# Reading the interface of a minibinder against a bacterial DNA repair methyltransferase

A proline marks this site, sitting in a loop just past a strand, with helices nearby. It belongs to a bacterial methylated-DNA--protein-cysteine methyltransferase, and our binder is a 63-residue miniprotein that meets it with two helices.

Target sequence: MRFYSYIASPLGRILLTSDGESLTGLYLEGQKYEPEPGAGWTRNDTLPLFTTTAAQLAEYFAGTRSSFELPLAPAGTPFQQRVWRRLLEIPYGARISYGDIAHEMGKPQAARAVGAAVGRNPLSIIVPCHRVVGSDGALTGYAGGLERKVALLELEDRHAPAGARRAQRASAARTGAPQPGPRRAAARRAGPR

Starting binder: MTEKEKEIMKKYKNFVKTMEMLIEESERAVKQGADKEEAKAFLLKLMGIYLTYFLGQVEAVLQ

The predicted pose of the binder on its target:
Amino acid sequence: MRFYSYIASPLGRILLTSDGESLTGLYLEGQKYEPEPGAGWTRNDTLPLFTTTAAQLAEYFAGTRSSFELPLAPAGTPFQQRVWRRLLEIPYGARISYGDIAHEMGKPQAARAVGAAVGRNPLSIIVPCHRVVGSDGALTGYAGGLERKVALLELEDRHAPAGARRAQRASAARTGAPQPGPRRAAARRAGPR
Amino acid sequence: MTEKEKEIMKKYKNFVKTMEMLIEESERAVKQGADKEEAKAFLLKLMGIYLTYFLGQVEAVLQ
Repeated sequence: MRFYSYIASPLGRILLTSDGESLTGLYLEGQKYEPEPGAGWTRNDTLPLFTTTAAQLAEYFAGTRSSFELPLAPAGTPFQQRVWRRLLEIPYGARISYGDIAHEMGKPQAARAVGAAVGRNPLSIIVPCHRVVGSDGALTGYAGGLERKVALLELEDRHAPAGARRAQRASAARTGAPQPGPRRAAARRAGPR
Repeated sequence: MTEKEKEIMKKYKNFVKTMEMLIEESERAVKQGADKEEAKAFLLKLMGIYLTYFLGQVEAVLQ
């Protein structure tokens, strides 16, 4: 009932896992909490879900894919599931803090618990835990290592559509609603954007 | 060796490792019964995509 395969990526070998219908894991080689395939696991390098995942990951790294269209079934506690669902809502090229997530969950003092759940994310890249940073923008942790986190963020920064940000600002001006601006997170040097 | 040259060489080594792994994956898939022509087409597609990623990394370093 548990299938797995290894695929290539620019960030090293990736372990994929599935229950046969949905992707249950994506782990970067040597990342924290990477499981070892066990006796009950069946290797299947030709499972169509894994082939589709490999293709979408390649498109993501090329900068031509900003979201994934894959069936996901990560296992975890209800609290972990809430955190991971919130991560899926973080837009491509955007960042949010651990504290912001805790606040949105109605537990503003739970940033450490949020951080632990973020670190337990079983679907690296696809569930975008790399987009979670410290309140000052610090890259405080990533199960795959900070070098990989930097690489993912830089990729997204390079390919995030400037036109989409311009359209958001134009839409907000027509409605009169303020936009949560990257200006609050920007360094003072970049303040007048 | 300059700092930019060191950074580019690091990206290049990672690119080469990725290519080696893609080739090994293709060979393994064929041994497991994947169609040879489909495996070849998929391999070449992924190699082209990851070349694009590498070139983007080099462009970023050169800025």

Every structure and binding outcome here comes from prediction, and none has been measured.

That proline is the target's P10. In the starting complex, binder helix 1 runs along the target's I7, A8 and S9 and reaches its loop at R43 and D45. Binder helix 2 covers P10 and the target's helical residues T51, A58, F61, A62 and L155. Each mutant is made from, and compared with, the working design, meaning the best one so far.

## 1. F42H

The binder's F42, on helix 2, rests against target T51. Swapped into the working design, F42H severely impairs predicted binding. The histidine finds no lasting contact, and on helix 1, E25 leaves target I7 while Q32 loses a hydrogen bond to target D45. A smaller, more polar ring probably seats helix 2 less well, so F42 stays.

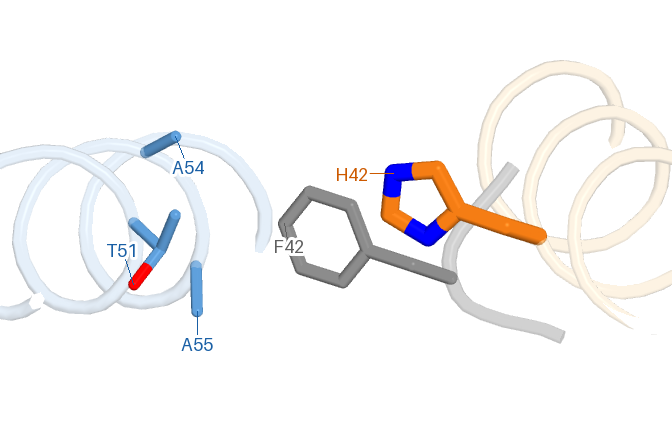
F42H beside target T51, A54 and A55, with the old side chain in gray, the new one in orange and target residues in blue. These views use one predicted model apiece and draw its polar contacts as dashes; the discussion ignores those that don't recur across predictions.

## 2. A34E

A34, in a binder loop, only grazes target T46. If I had to sum up the prediction for A34E in a word, it would be worse. The glutamate does lie against T46, so the contacts alone don't explain the drop. Perhaps it costs more to take water away from the carboxylate than the packing returns.

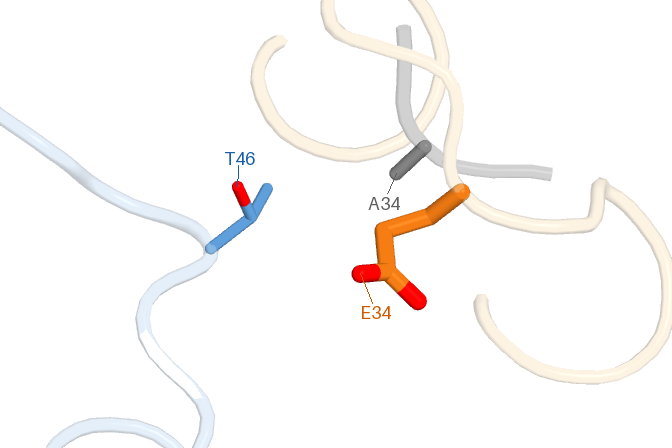
A34E next to target T46.

## 3. T18W

T18, on binder helix 1, sits against target S9 and hydrogen-bonds to its backbone. The computed effect of T18W on binding is strongly detrimental. Tryptophan moves both the packing and the backbone hydrogen bond to target P10, and the salt bridge from binder K10 to target E147 disappears. I suspect the indole is too bulky to let the helix lie properly along this loop.

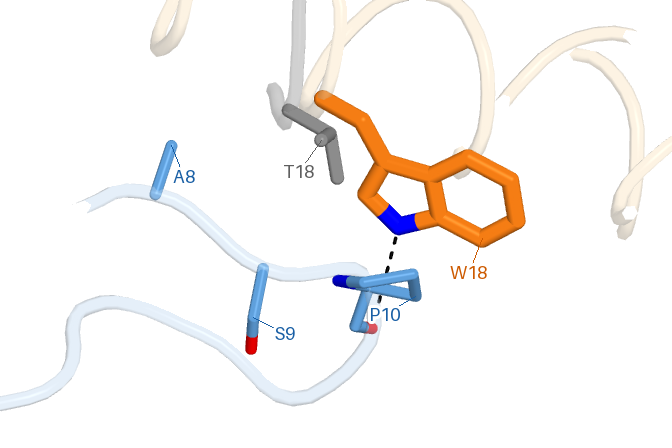
T18W with target A8, S9 and P10.

## 4. K10N

Here the edit falls on binder K10 itself, the helix 1 partner of target E147. Introduced into this binder, K10N is about neutral for predicted binding. Asparagine holds on to nothing on the target, which suggests that the salt bridge contributes little, as is common for ion pairs open to water. The working design keeps its lysine.

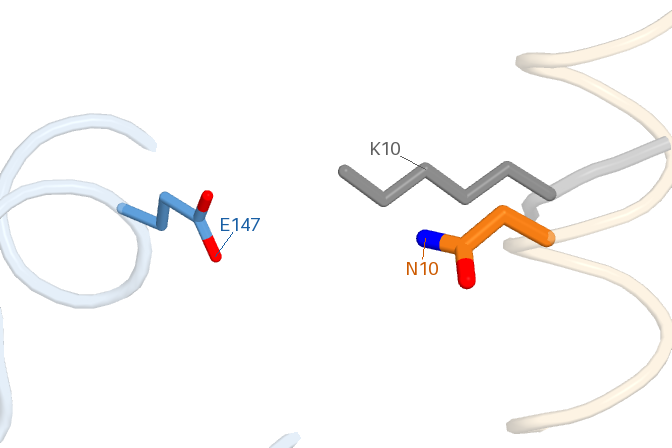
K10N and target E147.

## 5. L22Y and R28H

On binder helix 1, L22 touches target A8, while R28 lies against target D45 and the like-charged R43. Per the model, binding after these edits moves sharply downward. The binder can no longer be placed reliably, so there are no new contacts to read. Tyrosine may crowd the strand at A8, but I can't separate its effect from the histidine's.

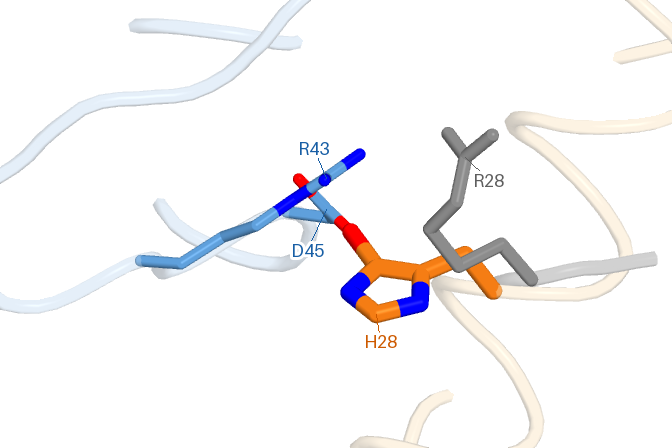
R28H near target R43 and D45.

## 6. F42Y, L46F and G56S

Along binder helix 2, F42 meets target T51, L46 brushes target A54, A55 and A58, and G56 just reaches target R158. Swapped in together, these edits leave predicted binding essentially unaltered, and none is carried forward.

Y42 has no stable contact, F46 settles onto A54 and A58, and S56 remains marginal. Binder M21 also picks up target I7, while Q32 loses a hydrogen bond to target D45. Losing the T51 contact is therefore tolerated here, unlike with F42H. The new ring at 46 may compensate, or tyrosine may simply be the better stand-in for phenylalanine.

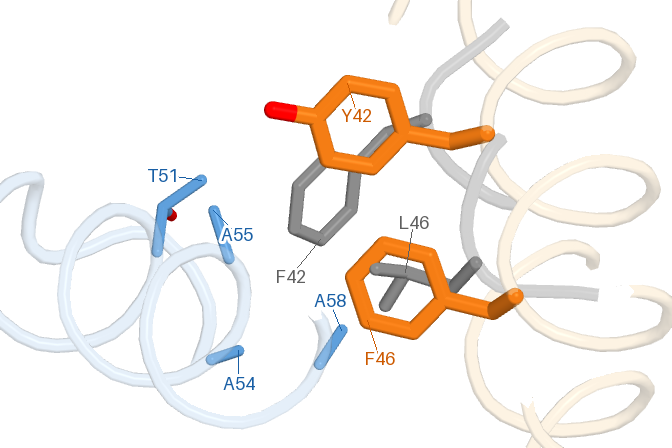
L46F and F42Y with target T51, A54, A55 and A58.

## 7. M21E, E25N and G56N

Binder M21 lies on target A8 and R13. E25 rests on target I7 and A8, with a hydrogen bond to the A8 backbone, and G56 skims target R158. In a word, the prediction for this set is neutral, and the working design stands.

E21 and N56 make only glancing contacts, while N25 hydrogen-bonds to the backbone of target Y6. An amide is a natural partner for a strand backbone, and that bond may offset the packing lost at 21.

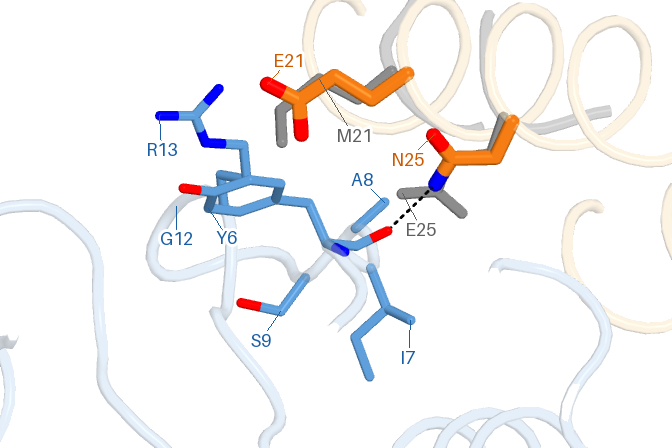
E25N and M21E alongside target Y6, I7, A8, S9 and R13.

## 8. K10H

We return to binder K10 and its salt bridge with target E147. The effect of K10H on modelled binding is roughly neutral, and it is not kept. Histidine reaches E147 with a hydrogen bond. Since a salt bridge, a hydrogen bond and no contact all fare alike, this position seems to bear little load.

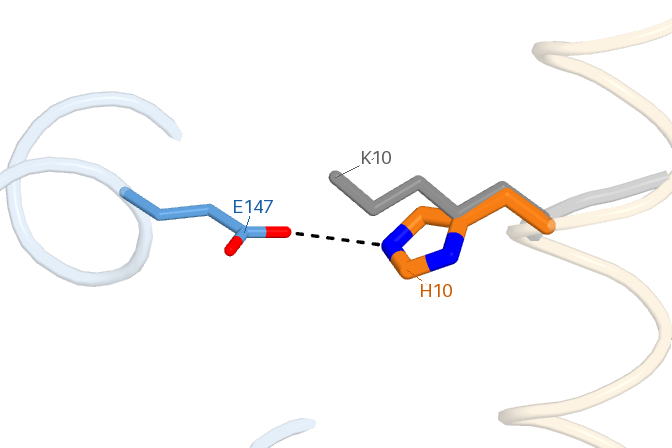
K10H and target E147.

## 9. Q32S and F42H

Binder Q32 leans on target D45 and hydrogen-bonds to it, backbone included, while F42 sits on target T51. Introduced together, Q32S and F42H are a major setback for predicted binding. No trustworthy arrangement of the complex emerges. F42H was very damaging alone and could account for this, which leaves the cost of the shorter serine unknown.

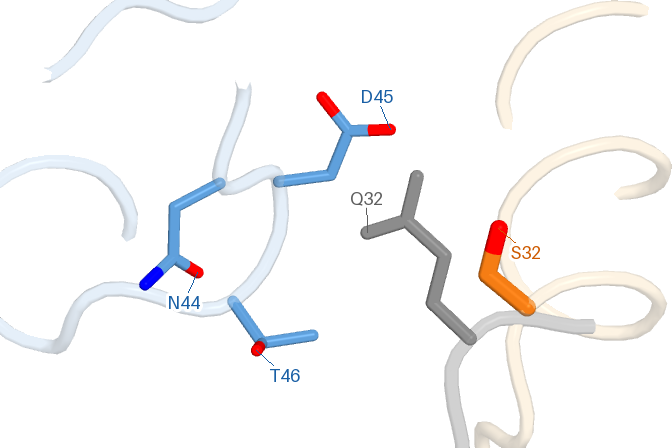
Q32S beside target N44, D45 and T46.

## 10. N14Q

N14, on binder helix 1, is only just in touch with target P10. Per the model, binding after N14Q moves upward, and this mutant becomes the working design. Glutamine lies against the proline, and binder Y50 gains a contact with target S9. The extra methylene probably supplies the reach needed to cover the proline ring.

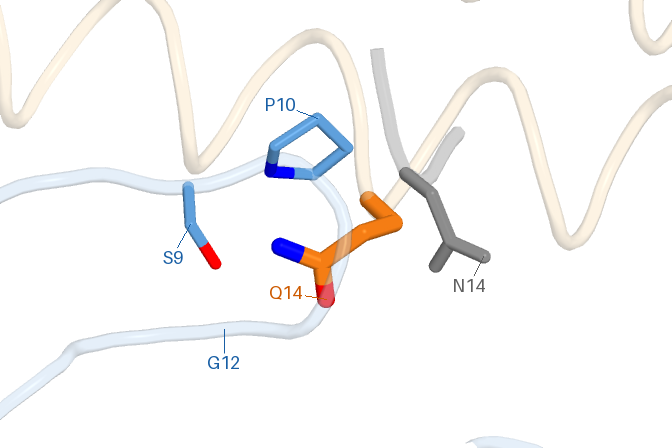
N14Q with target S9, P10 and G12.

## 11. M21Y

In the new working design, binder M21 spreads over target Y6, I7, A8 and R13. Swapping in M21Y greatly impairs expected binding. Tyrosine keeps A8 and R13 and adds a hydrogen bond to target E29, but gives up Y6 and I7. Binder E25 also loses its packing and backbone hydrogen bond at A8. A flexible methionine apparently follows this strand in a way that a rigid ring cannot.

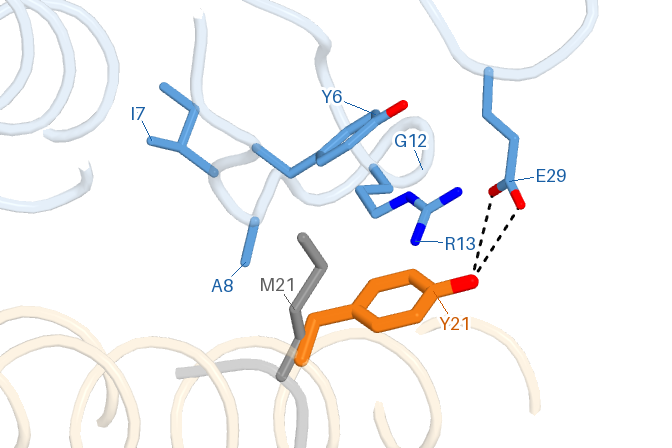
M21Y among target Y6, I7, A8, R13 and E29.

## 12. Y53R

Y53, on binder helix 2, nestles against target P10, F61 and L155. My summary of the prediction for Y53R is worse, and by a long way. The model finds no convincing placement for the binder. All of those partners are nonpolar, so a charged guanidinium is presumably a poor substitute for the aromatic ring.

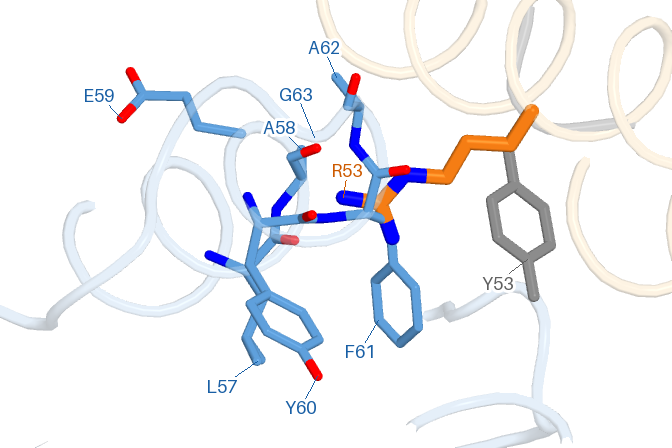
Y53R laid onto the working design's pose, with target residues L57 through G63, including F61.

## 13. L22V, R28E and Y53E

Binder L22 touches target A8, and R28 now forms a salt bridge with target D45 while still lying against R43. Y53 covers target P10, F61 and L155. The combined effect on computed binding is heavily detrimental, and the binder's position becomes uncertain. Another charge at 53 is my first suspect, though valine's shorter reach or a glutamate near D45 could also contribute.

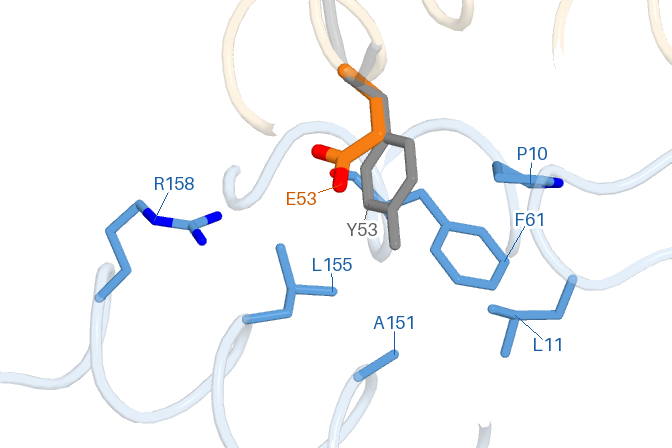
Y53E superimposed on the working design's pose, with target P10, L11, F61, A151, L155 and R158.

## 14. Q14L, E25M and L46V

Binder Q14 rests on target P10, E25 contacts target I7 and A8 and bonds to the A8 backbone, and L46 lightly touches target A54 and A58. Introduced into this binder, these edits improve predicted binding, and all are carried forward.

L14 now meets target L11, M25 keeps the I7 and A8 packing without the hydrogen bond, and V46 sits on A58. Nonpolar side chains plausibly suit these nonpolar partners, but no single edit can claim the gain.

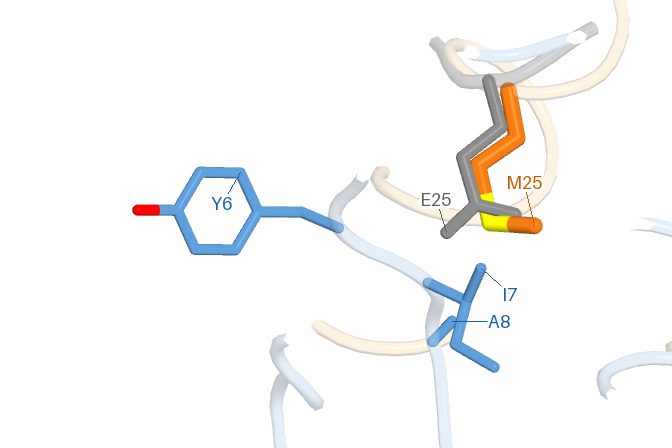
E25M against target Y6, I7 and A8.

## 15. F42W and Y50P

On binder helix 2, F42 now lies over target A54 and A55, and Y50 touches target S9, P10, A58 and F61. Per the model, binding after F42W and Y50P falls steeply, with no dependable pose left to inspect. Proline removes a central ring and also lacks the backbone NH that a helix needs. That seems the likelier cause, although tryptophan may be too large as well.

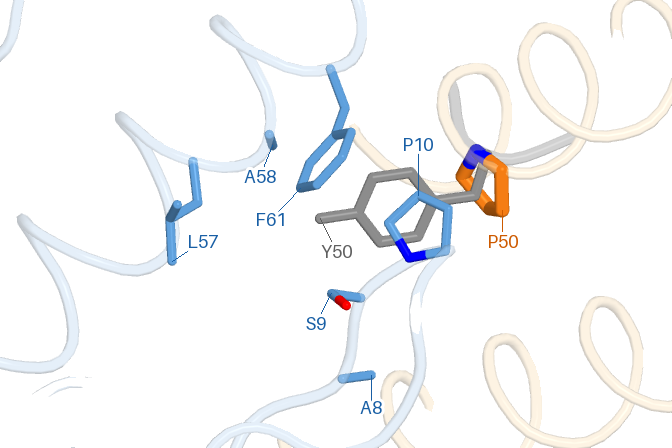
Y50P laid onto the working design's pose, with target A8, S9, P10, L57, A58 and F61.

## 16. M25N and I49A

Binder M25 lies along target I7 and A8, while I49, on helix 2, contacts target A58 and A62. Swapped into the working design, the pair boosts predicted binding, and both edits are kept.

N25 hydrogen-bonds to the backbone of target Y6, as it did in mutant 7, and A49 still touches A58. Elsewhere, binder F42 regains target T51, K45 forms a salt bridge with target E59, and Y50 hydrogen-bonds to the target's A8 backbone. In exchange, binder L14 leaves target L11 and R28 loses its salt bridge to target D45. I read this as a reseating of the binder, perhaps allowed by the smaller residue at 49, though neither edit is tested alone.

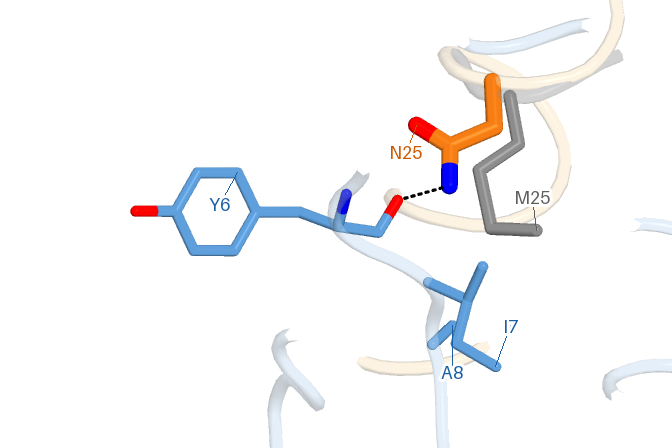
M25N against target Y6, I7 and A8.

## 17. Y53L

Binder Y53 still sits against target P10, F61 and L155. Put briefly, the prediction for Y53L is much worse, and the tyrosine stays. The complex has no well-defined pose. Leucine is nonpolar and comfortable in a helix, so hydrophobicity alone seems insufficient, and the patch probably needs the reach and flat face of the ring.

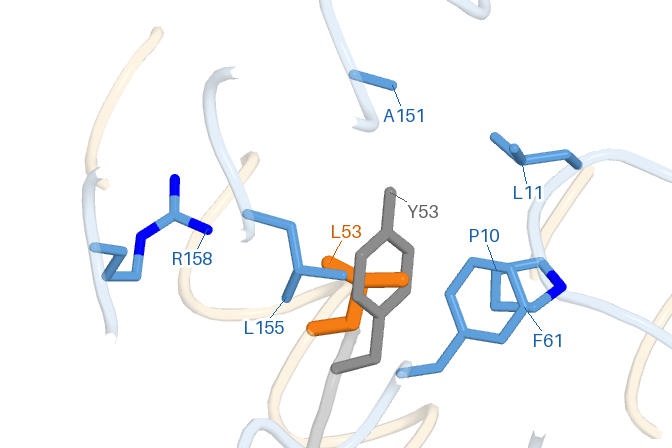
Y53L with target P10, L11, F61, A151, L155 and R158.

## The resulting design

The best design overall is mutant 16, which differs from the start by N14L, E25N, L46V and I49A. It ranks far above the start in predicted binding, and its interface is modelled with confidence.

Final binder: MTEKEKEIMKKYKLFVKTMEMLIENSERAVKQGADKEEAKAFLLKVMGAYLTYFLGQVEAVLQ

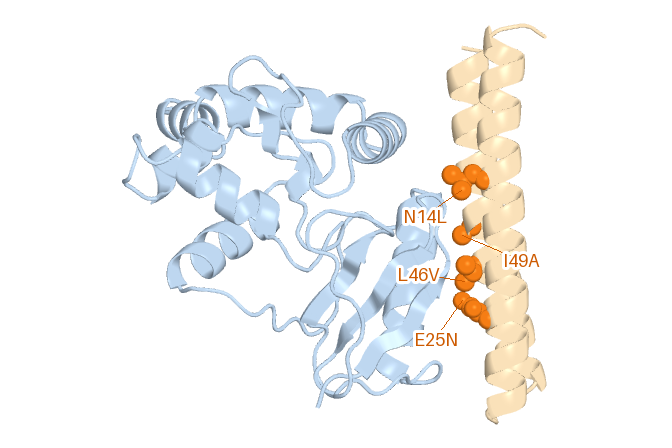
The whole final complex, with the target in pale blue, the binder in pale orange and the side chains that differ from the start as orange spheres.

## What this target wants

The predictions favor aromatic rings on binder helix 2, with Y50 and Y53 around the target's P10 and F61, and F42 over its T51, A54 and A55. The case is clearest at 53, where neither arginine nor leucine will do. Histidine at 42 is also costly, whereas the case for Y50 rests on its contacts and a paired edit. Between the rings, small nonpolar residues at 46 and 49 appear to suit target A58, although both arrived with other edits.

On binder helix 1, the predictions favor side chains that follow the target's strand and loop closely: threonine at 18 bonded to the S9 backbone, flexible methionine at 21, leucine at 22 on A8, and asparagine at 25 bonded to the Y6 backbone. At 14, glutamine does better than asparagine, and leucine is part of the best combination. Position 10 is indifferent to the edits tried.

The predictions argue against bulky rings at binder positions 18 and 21, glutamate at 34, charge at 53 and, probably, proline within helix 2. A new contact is not enough to recommend an edit, since A34E, T18W and M21Y each make one and each lowers predicted binding.